Q: An arginine on one of the target's strands has part of a nanobody's CDR3 loop gathered around it. The target is a bacterial DUF1330 domain-containing protein.

Target: MSVLVLVQGNPKPDKAEILQQYQQVARAVIGKHGGQPVARGSGIGSLHGAHKWQVGIVIRFPDEASVRAWYADPDYQKVLPLRDQAYGEGELEITMFQE

Starting nanobody: QVQLVESGGGSVQAGGSLRLSCAASGNTSNTIFLGWFRQAPGKEREGVAALLINGGSTYYADSVKGRFTVSLDNAKNTVYLQMNSLKPEDTALYYCAALKLDYDDDTGYLTVKLYWGQGTQVTVSA

Backbone model:
Amino acid sequence: MSVLVLVQGNPKPDKAEILQQYQQVARAVIGKHGGQPVARGSGIGSLHGAHKWQVGIVIRFPDEASVRAWYADPDYQKVLPLRDQAYGEGELEITMFQE
Amino acid sequence: QVQLVESGGGSVQAGGSLRLSCAASGNTSNTIFLGWFRQAPGKEREGVAALLINGGSTYYADSVKGRFTVSLDNAKNTVYLQMNSLKPEDTALYYCAALKLDYDDDTGYLTVKLYWGQGTQVTVSA
Repeated sequence: MSVLVLVQGNPKPDKAEILQQYQQVARAVIGKHGGQPVARGSGIGSLHGAHKWQVGIVIRFPDEASVRAWYADPDYQKVLPLRDQAYGEGELEITMFQE
Repeated sequence: QVQLVESGGGSVQAGGSLRLSCAASGNTSNTIFLGWFRQAPGKEREGVAALLINGGSTYYADSVKGRFTVSLDNAKNTVYLQMNSLKPEDTALYYCAALKLDYDDDTGYLTVKLYWGQGTQVTVSA
């Protein structure tokens, strides 16, 4: 059963080039594990809740095992410091949903 | 795709002011921020100021805080940088930048991508 991964983030504007470096690797590893982006959008406001997310991305994986394999991949783990520079604490959420 | 054209650069004496403009045209959908970066000779490019499209929050580098103001005219798709109390260390090539959610044309994958203008020179003499 496929799994949806929701990415919601507020990237730091002054770290945009670091964000691009992270995204290049992240995208490649996501693809390696069968992740396919299915939707994305820039934020336009909040109907309810405290967060005003600037980025929304939805990725479909074949199953939960594939999602966890992507996240544990050494190539992905190596770029987590870039991800942490590009996003402030509490400014990135990555969640899984059974489709 | 999005095209960014800067204007308003020039030479001023320290303490002076300049206003930079950046007209955005073409595909401006899914823009996360519009902003300004600069690169002085022999230094890395650095972020100066940005405006987040969702919510209108602004970012400023510490070195320009209180002196520079970023603003957006939605009707003209133009972002401005008002630079006051200019110092010689503000001398740099200033780039307008847009961060967008976009597709990689070769792979079809969603990506976060920076788009750059050609740059406009600001020179501040002592």

Where does that arginine fit in?

A: It is R40, numbering each chain sequentially rather than by an antibody scheme. CDR3 also reaches the target's helical residues from A16 to R27, while CDR1 and CDR2 lie around target P13 and Q54. All structures and binding outcomes here are computed, not measured. Each mutant is built on the template, the best design so far. Swaps are always in the binder, and the residues they touch are the target's.

Q: Binder L101 touches target R40, G41, S42, V55 and I57, and Y109 rests on R27. Is L101I/Y109W worth ordering over the starting design?

A: Yes, predicted binding improves, and it becomes the template. I101 keeps only S42 and V55, but W109 spreads over R27, I30, P37, I57 and I59. Covering that largely hydrophobic patch may help, though neither swap is isolated.

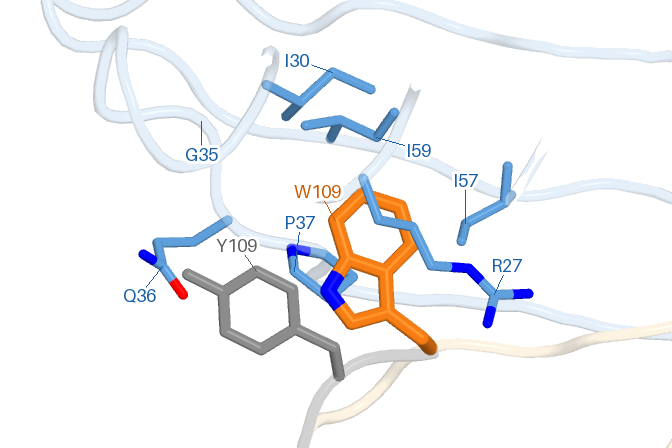
Y109W, with the old side chain gray, the new one orange, and target residues including R27, I30, P37 and I59 blue. These views use one predicted model apiece and draw its polar contacts as dashes; the text goes by what most predictions agree on, which may be fewer bonds.

Q: S57 in CDR2 has no steady partner, and I101 touches S42 and V55. Hypothetically, would S57R/I101L make binding worse or better?

A: Better, by prediction, and both swaps stay. R57 forms a salt bridge with target E91. Since L101 touches the same residues as isoleucine, the charge pair is the likelier cause.

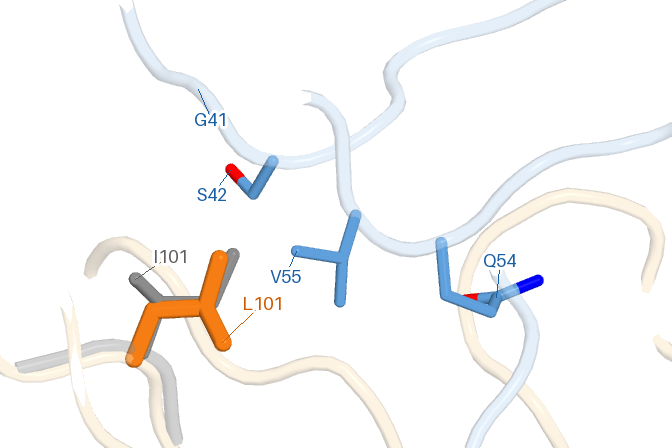
I101L beside target G41, S42, Q54 and V55.

Q: In CDR2, I53 grazes Q54 and Y59 lacks a steady contact. In CDR3, Y103 touches R40 and G41 and hydrogen-bonds to the S42 backbone, while L110 meets R40, V55 and I57. What's the verdict on I53L/Y59W/Y103L/L110P?

A: Favorable: stronger predicted binding, and a new template. W59 covers P13 and D14, L103 keeps R40, P110 meets P37, R40 and I57, and L53 still grazes Q54. An indole against the target's proline may contribute, but the credit is shared.

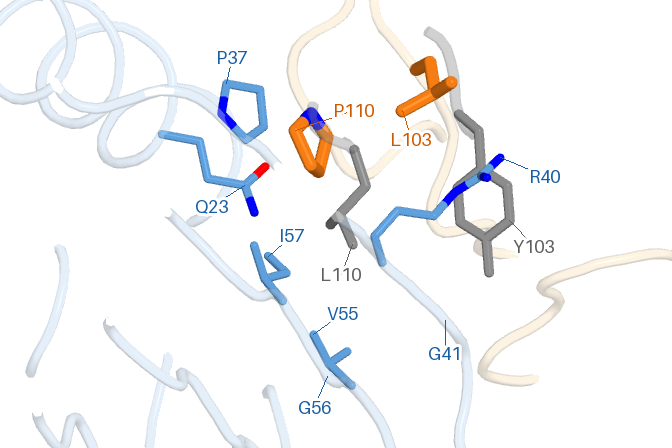
L110P and Y103L near target P37, R40 and I57.

Q: G55 in CDR2 skims K52, and T111 in CDR3 skims Q23 and R27. If I order G55I/T111G, should I expect better or worse binding?

A: Worse; modelled binding drops, so the template stands. I55 reaches K52, W53 and Q54, but binder N54 loses its I44 contact and its hydrogen bond to the G45 backbone. Bulk may disturb this turn, or G111 may loosen CDR3.

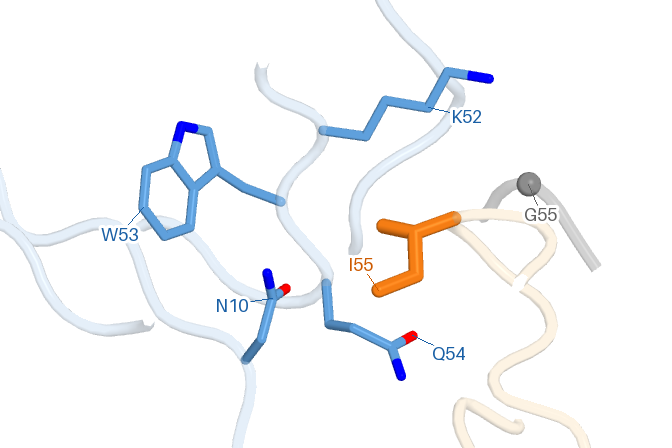
G55I beside target K52, W53 and Q54.

Q: R57 pairs with E91, W109 covers R27, I30, G35 and P37, P110 meets P37, R40 and I57, and K113 grazes Q20. Would R57S/W109Y/P110L/K113Y hurt or help?

A: It is predicted to hurt badly. The salt bridge disappears and Y109 only brushes R27, while L110 and Y113 keep the old contacts. Losing the charge pair and the packing together probably explains it.

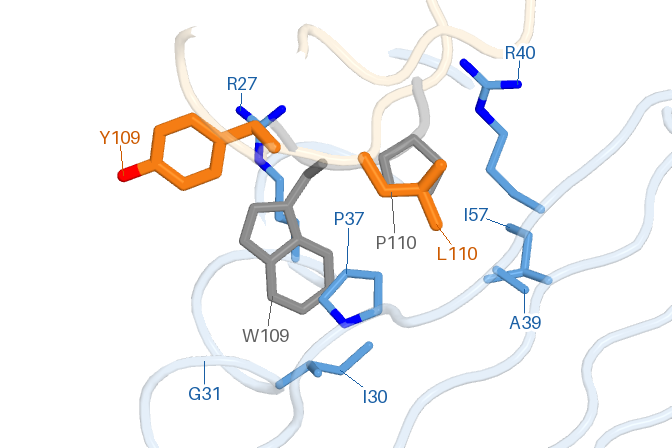
P110L and W109Y near target R27, I30, P37 and R40.

Q: L103 leans on R40, and L114, late in CDR3, on A16. What's the call on L103Y/L114F?

A: Unfavorable: weaker computed binding. Both rings keep the leucines' partners, so the contacts don't explain the drop.

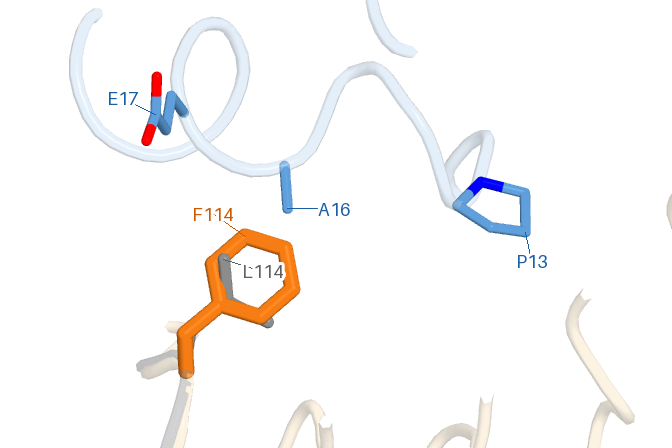
L114F beside target P13, A16 and E17.

Q: F33 in CDR1 sits on P13, and T111 hardly reaches Q23 and R27. I'm considering F33S/T111N. How does it compare with the template?

A: Better; predicted binding improves, and this mutant takes over. S33 only grazes P13, while N111 hydrogen-bonds to Q20 and Q23. An amide plausibly suits those helix glutamines, though the smaller residue at 33 may also help.

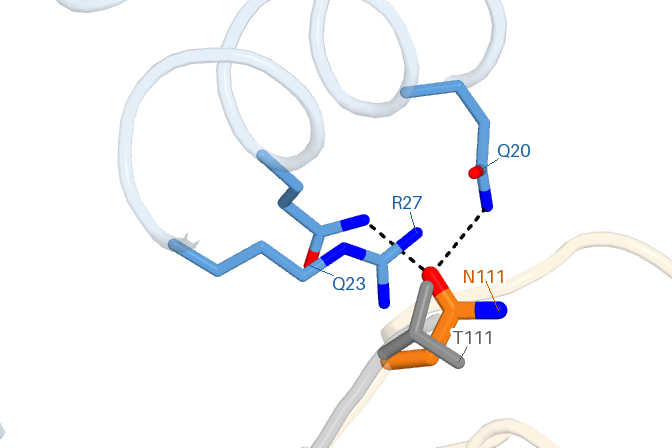
T111N with target Q20, Q23 and R27.

Q: N30 hydrogen-bonds to S42, while S33, L53 and G55 brush P13, Q54 and K52, respectively. Would N30R/S33W/L53P/G55S be worse or better?

A: Far worse in the model. R30 lies against R40 and G41, bringing two positive charges together. W33 presses on P13, and P53 and S55 make only glancing contact. Repulsion, crowding or a proline constraining CDR2 could each be responsible.

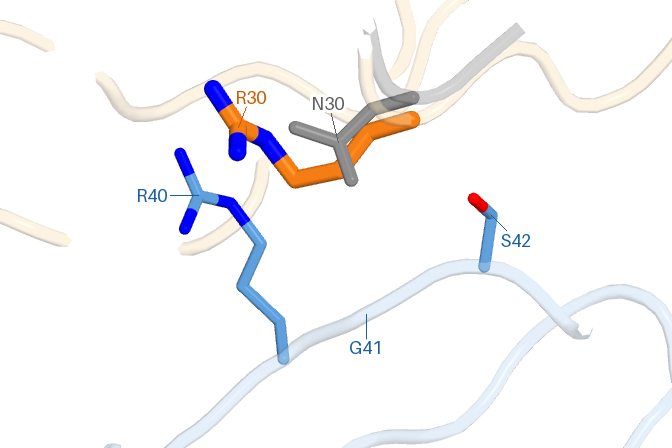
N30R beside target R40, G41 and S42.

Q: L53 grazes Q54, and V112 in CDR3 rests on L19, with its backbone hydrogen-bonded to Q20 and Q23. What's the verdict on L53S/V112R?

A: Unfavorable: much weaker predicted binding, with a shifted pose. S53 still grazes Q54, but R112 loses the hydrogen bonds and merely skims P11, A16 and L19. A long, charged side chain probably fits poorly against this helix.

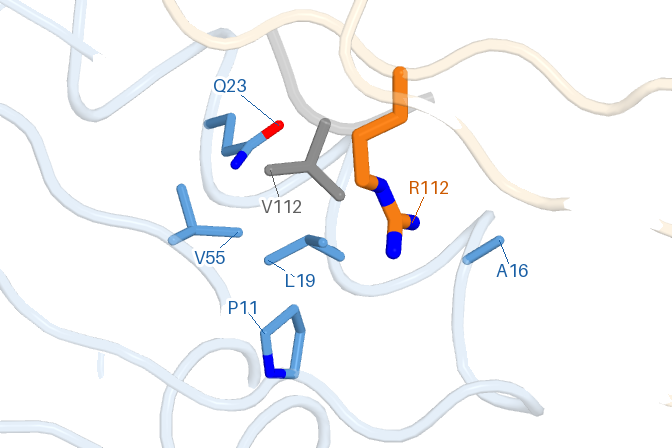
V112R near target P11, A16, L19 and Q23.

Q: T31 brushes S42, and L101 touches R40, G41 and V55, its backbone bonding to R40. With L53 and V112 placed as before, should I order T31W/L53A/L101Y/V112A?

A: Not on this prediction; binding drops sharply. W31 gains a backbone bond to Q54, which A53 grazes, but Y101 loses R40 and A112 keeps only its bond to Q20. Alanine may be too short to reach L19, though any of the swaps could contribute.

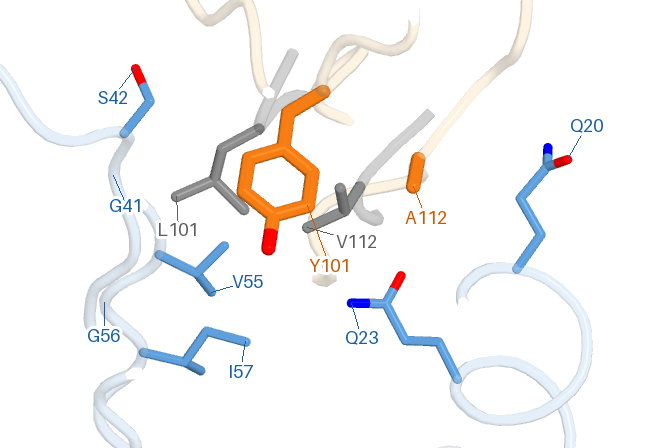
L101Y and V112A near target Q20, Q23, G41 and V55.

Q: I32 in CDR1 touches P11, S42, Q54 and V55. W109 covers R27, I30 and P37, and P110 meets P37, R40 and I57. Hypothetically, what would I32F/W109E/P110L do?

A: Binding is expected to be far worse. F32 loses S42, L110 keeps proline's partners, and E109 touches only R27, without a salt bridge. A carboxylate is likely a poor match for the nonpolar patch there.

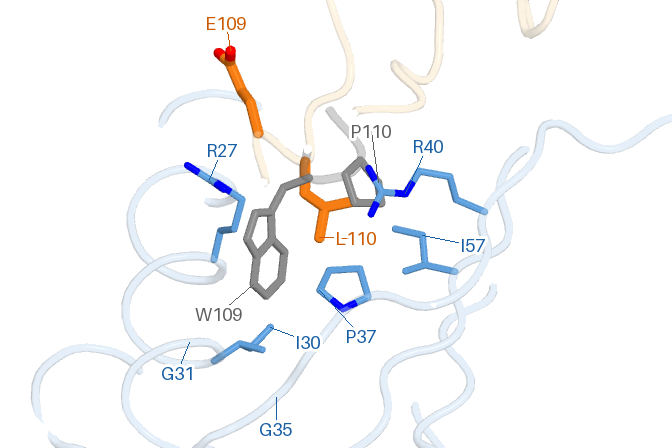
P110L and W109E near target R27, I30, P37 and R40.

Q: P110 has those same partners, while L53 and K113 skim Q54 and Q20. What's the verdict on L53V/P110V/K113T?

A: Indifferent: no real predicted change, so the template stays. V110 touches R40 and makes a backbone bond to R27, while V53 and T113 remain marginal. These positions seem to tolerate modest side chains.

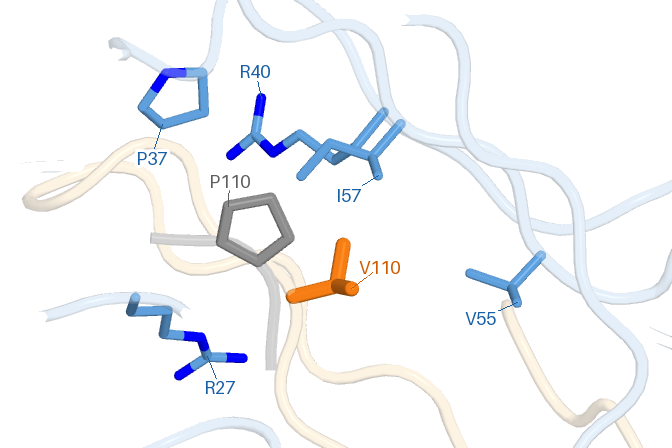
P110V near target R27, P37, R40 and I57.

Q: D104 in CDR3 forms a salt bridge with R27, and L53 grazes Q54. I'm weighing L53I/D104S. Does it bind better or worse?

A: Neither, it is predicted to be about the same, and is not kept. I53 still grazes Q54, and S104 has no steady partner. That salt bridge apparently adds little, perhaps because water competes for both charges.

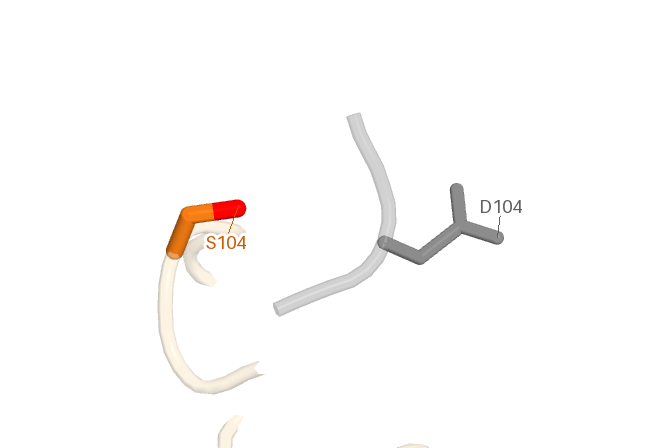
D104S, with the old binder laid onto the new pose and no target residue close enough to draw.

Q: L101 lies on R40, G41 and V55, P110 on P37, R40 and I57, and L114 on A16. Would L101W/P110I/L114Y make things worse or better?

A: Better, as computed, and it becomes the template. W101 covers R40 and G41 and hydrogen-bonds to S42, while I110 touches R40. Y114 lies against P13, D14, A16 and E17 and bonds to the backbone of P13, K15 and A16. Both rings combine packing with a polar group, which may explain the gain.

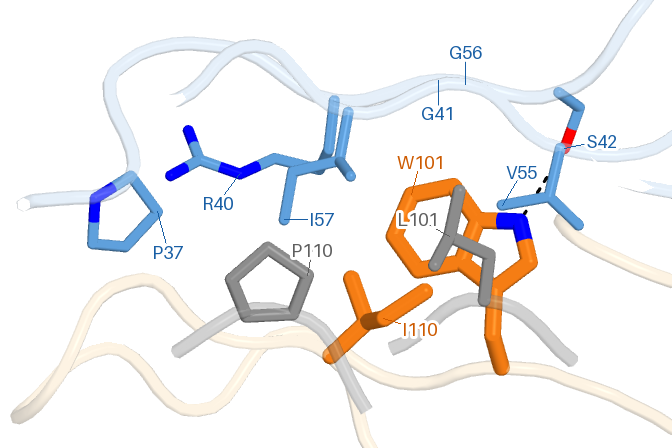
L101W and P110I near target R40, G41 and S42.

Q: N30 now only brushes S42, and the L53 backbone bonds to Q54. What's the call on N30F/L53Y?

A: Unfavorable: much weaker modelled binding. Neither ring finds more than a glancing contact, the Q54 bond goes, and binder W101 loses R40 and G41. The added bulk may unsettle the loops.

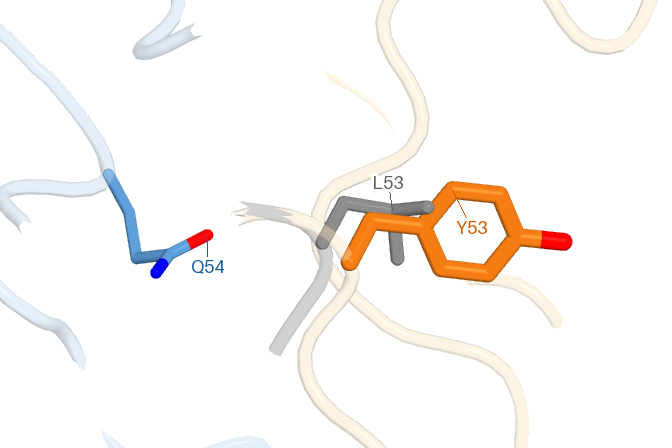
L53Y beside target Q54.

Q: S33 skims P13, and W109 spans R27, I30, P37, I57 and I59. Would an order of S33I/W109Y get me a better or worse binder?

A: Worse; predicted binding falls steeply. I33 presses on P13, binder Y114 loses its contact with that proline, and Y109 gives up I30. Either swap could be responsible on this evidence.

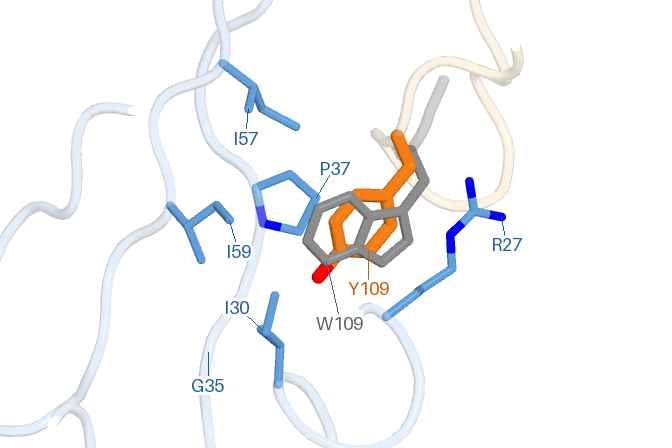
W109Y among target R27, I30, P37, I57 and I59.

Q: Suppose N30Q/W109Y instead, where N30 brushes S42 and W109 spans that patch. Worse or better?

A: Neither, by prediction, and the template is unchanged. Q30 stays marginal, and Y109 again keeps everything but I30. Tyrosine therefore seems adequate here, which points to S33I as the previous mutant's problem.

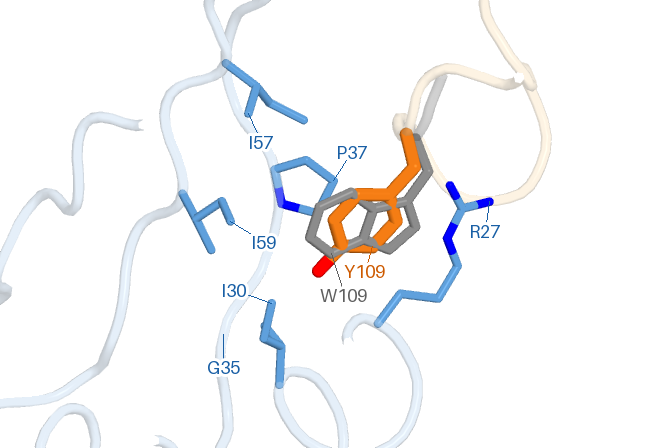
W109Y, in the N30Q mutant, near target R27, I30, P37 and I57.

Q: The G108 backbone bonds to R40, and Y114 lies along P13 to E17, hydrogen-bonded to the target's backbone. What's the verdict on G108A/Y114F?

A: Unfavorable: far weaker predicted binding. A108 keeps its bond, but F114 loses its hydrogen bonds and touches only D14 and A16. The missing hydroxyl is the likeliest cause, although alanine could also strain the loop.

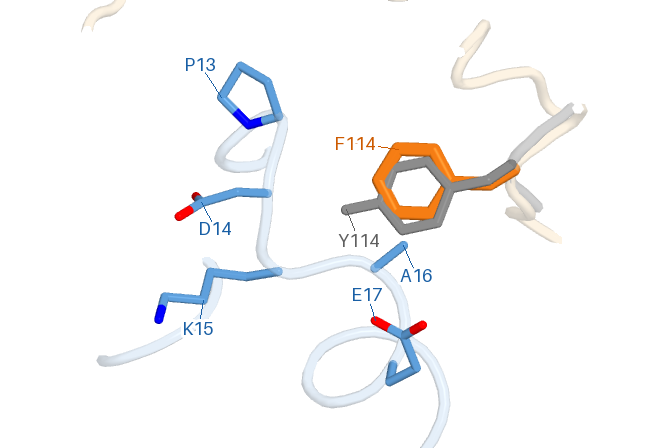
Y114F beside target P13, D14, K15, A16 and E17.

Q: S33 grazes P13, and L52 in CDR2 rests on Q54. I'm deciding on S33E/L52F. Better or worse than the template?

A: Much worse; computed binding drops. Both new side chains meet P13, and F52 keeps Q54, but binder I32 loses Q54 and V55. Crowding around the proline is a plausible reason.

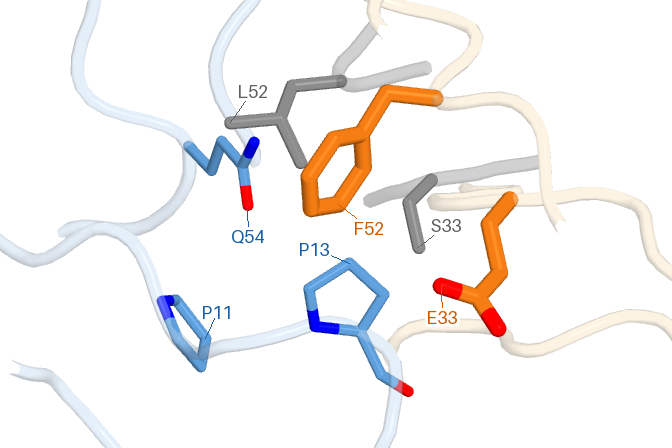
L52F and S33E near target P11, P13 and Q54.

Q: Which design comes out best overall?

A: The template that adds L101W/P110I/L114Y. It also carries F33S, I53L, S57R, Y59W, Y103L, Y109W and T111N, and is predicted to bind far better than the start, with a confidently modelled interface.

Its sequence: QVQLVESGGGSVQAGGSLRLSCAASGNTSNTISLGWFRQAPGKEREGVAALLLNGGRTWYADSVKGRFTVSLDNAKNTVYLQMNSLKPEDTALYYCAALKWDLDDDTGWINVKYYWGQGTQVTVSA

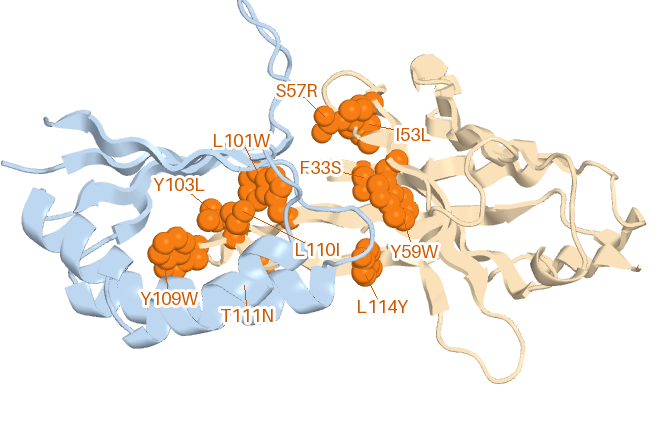
The whole final complex, with the target pale blue, the binder pale orange and side chains that differ from the start as orange spheres.

Q: So what does this target want from a binder?

A: The swaps come in groups, so individual roles are inferred. In CDR3, the predictions favor tryptophan at 101 against target R40 to S42, tryptophan or tyrosine at 109 over the hydrophobic patch, and tyrosine at 114, whose hydroxyl can reach the backbone around target P13. Along the helix, they favor asparagine at 111 and a compact valine at 112. In CDR2, they favor N54 bonded to the target's backbone, arginine at 57 opposite E91, and tryptophan at 59 over P13 and D14.

Binder positions 104 and 110 look more forgiving. The predictions lean against anything larger than serine at 33, a positive charge at 30 beside target R40, glutamate at 109, arginine or alanine at 112, phenylalanine at 114, and added bulk at 52, 53 or 55.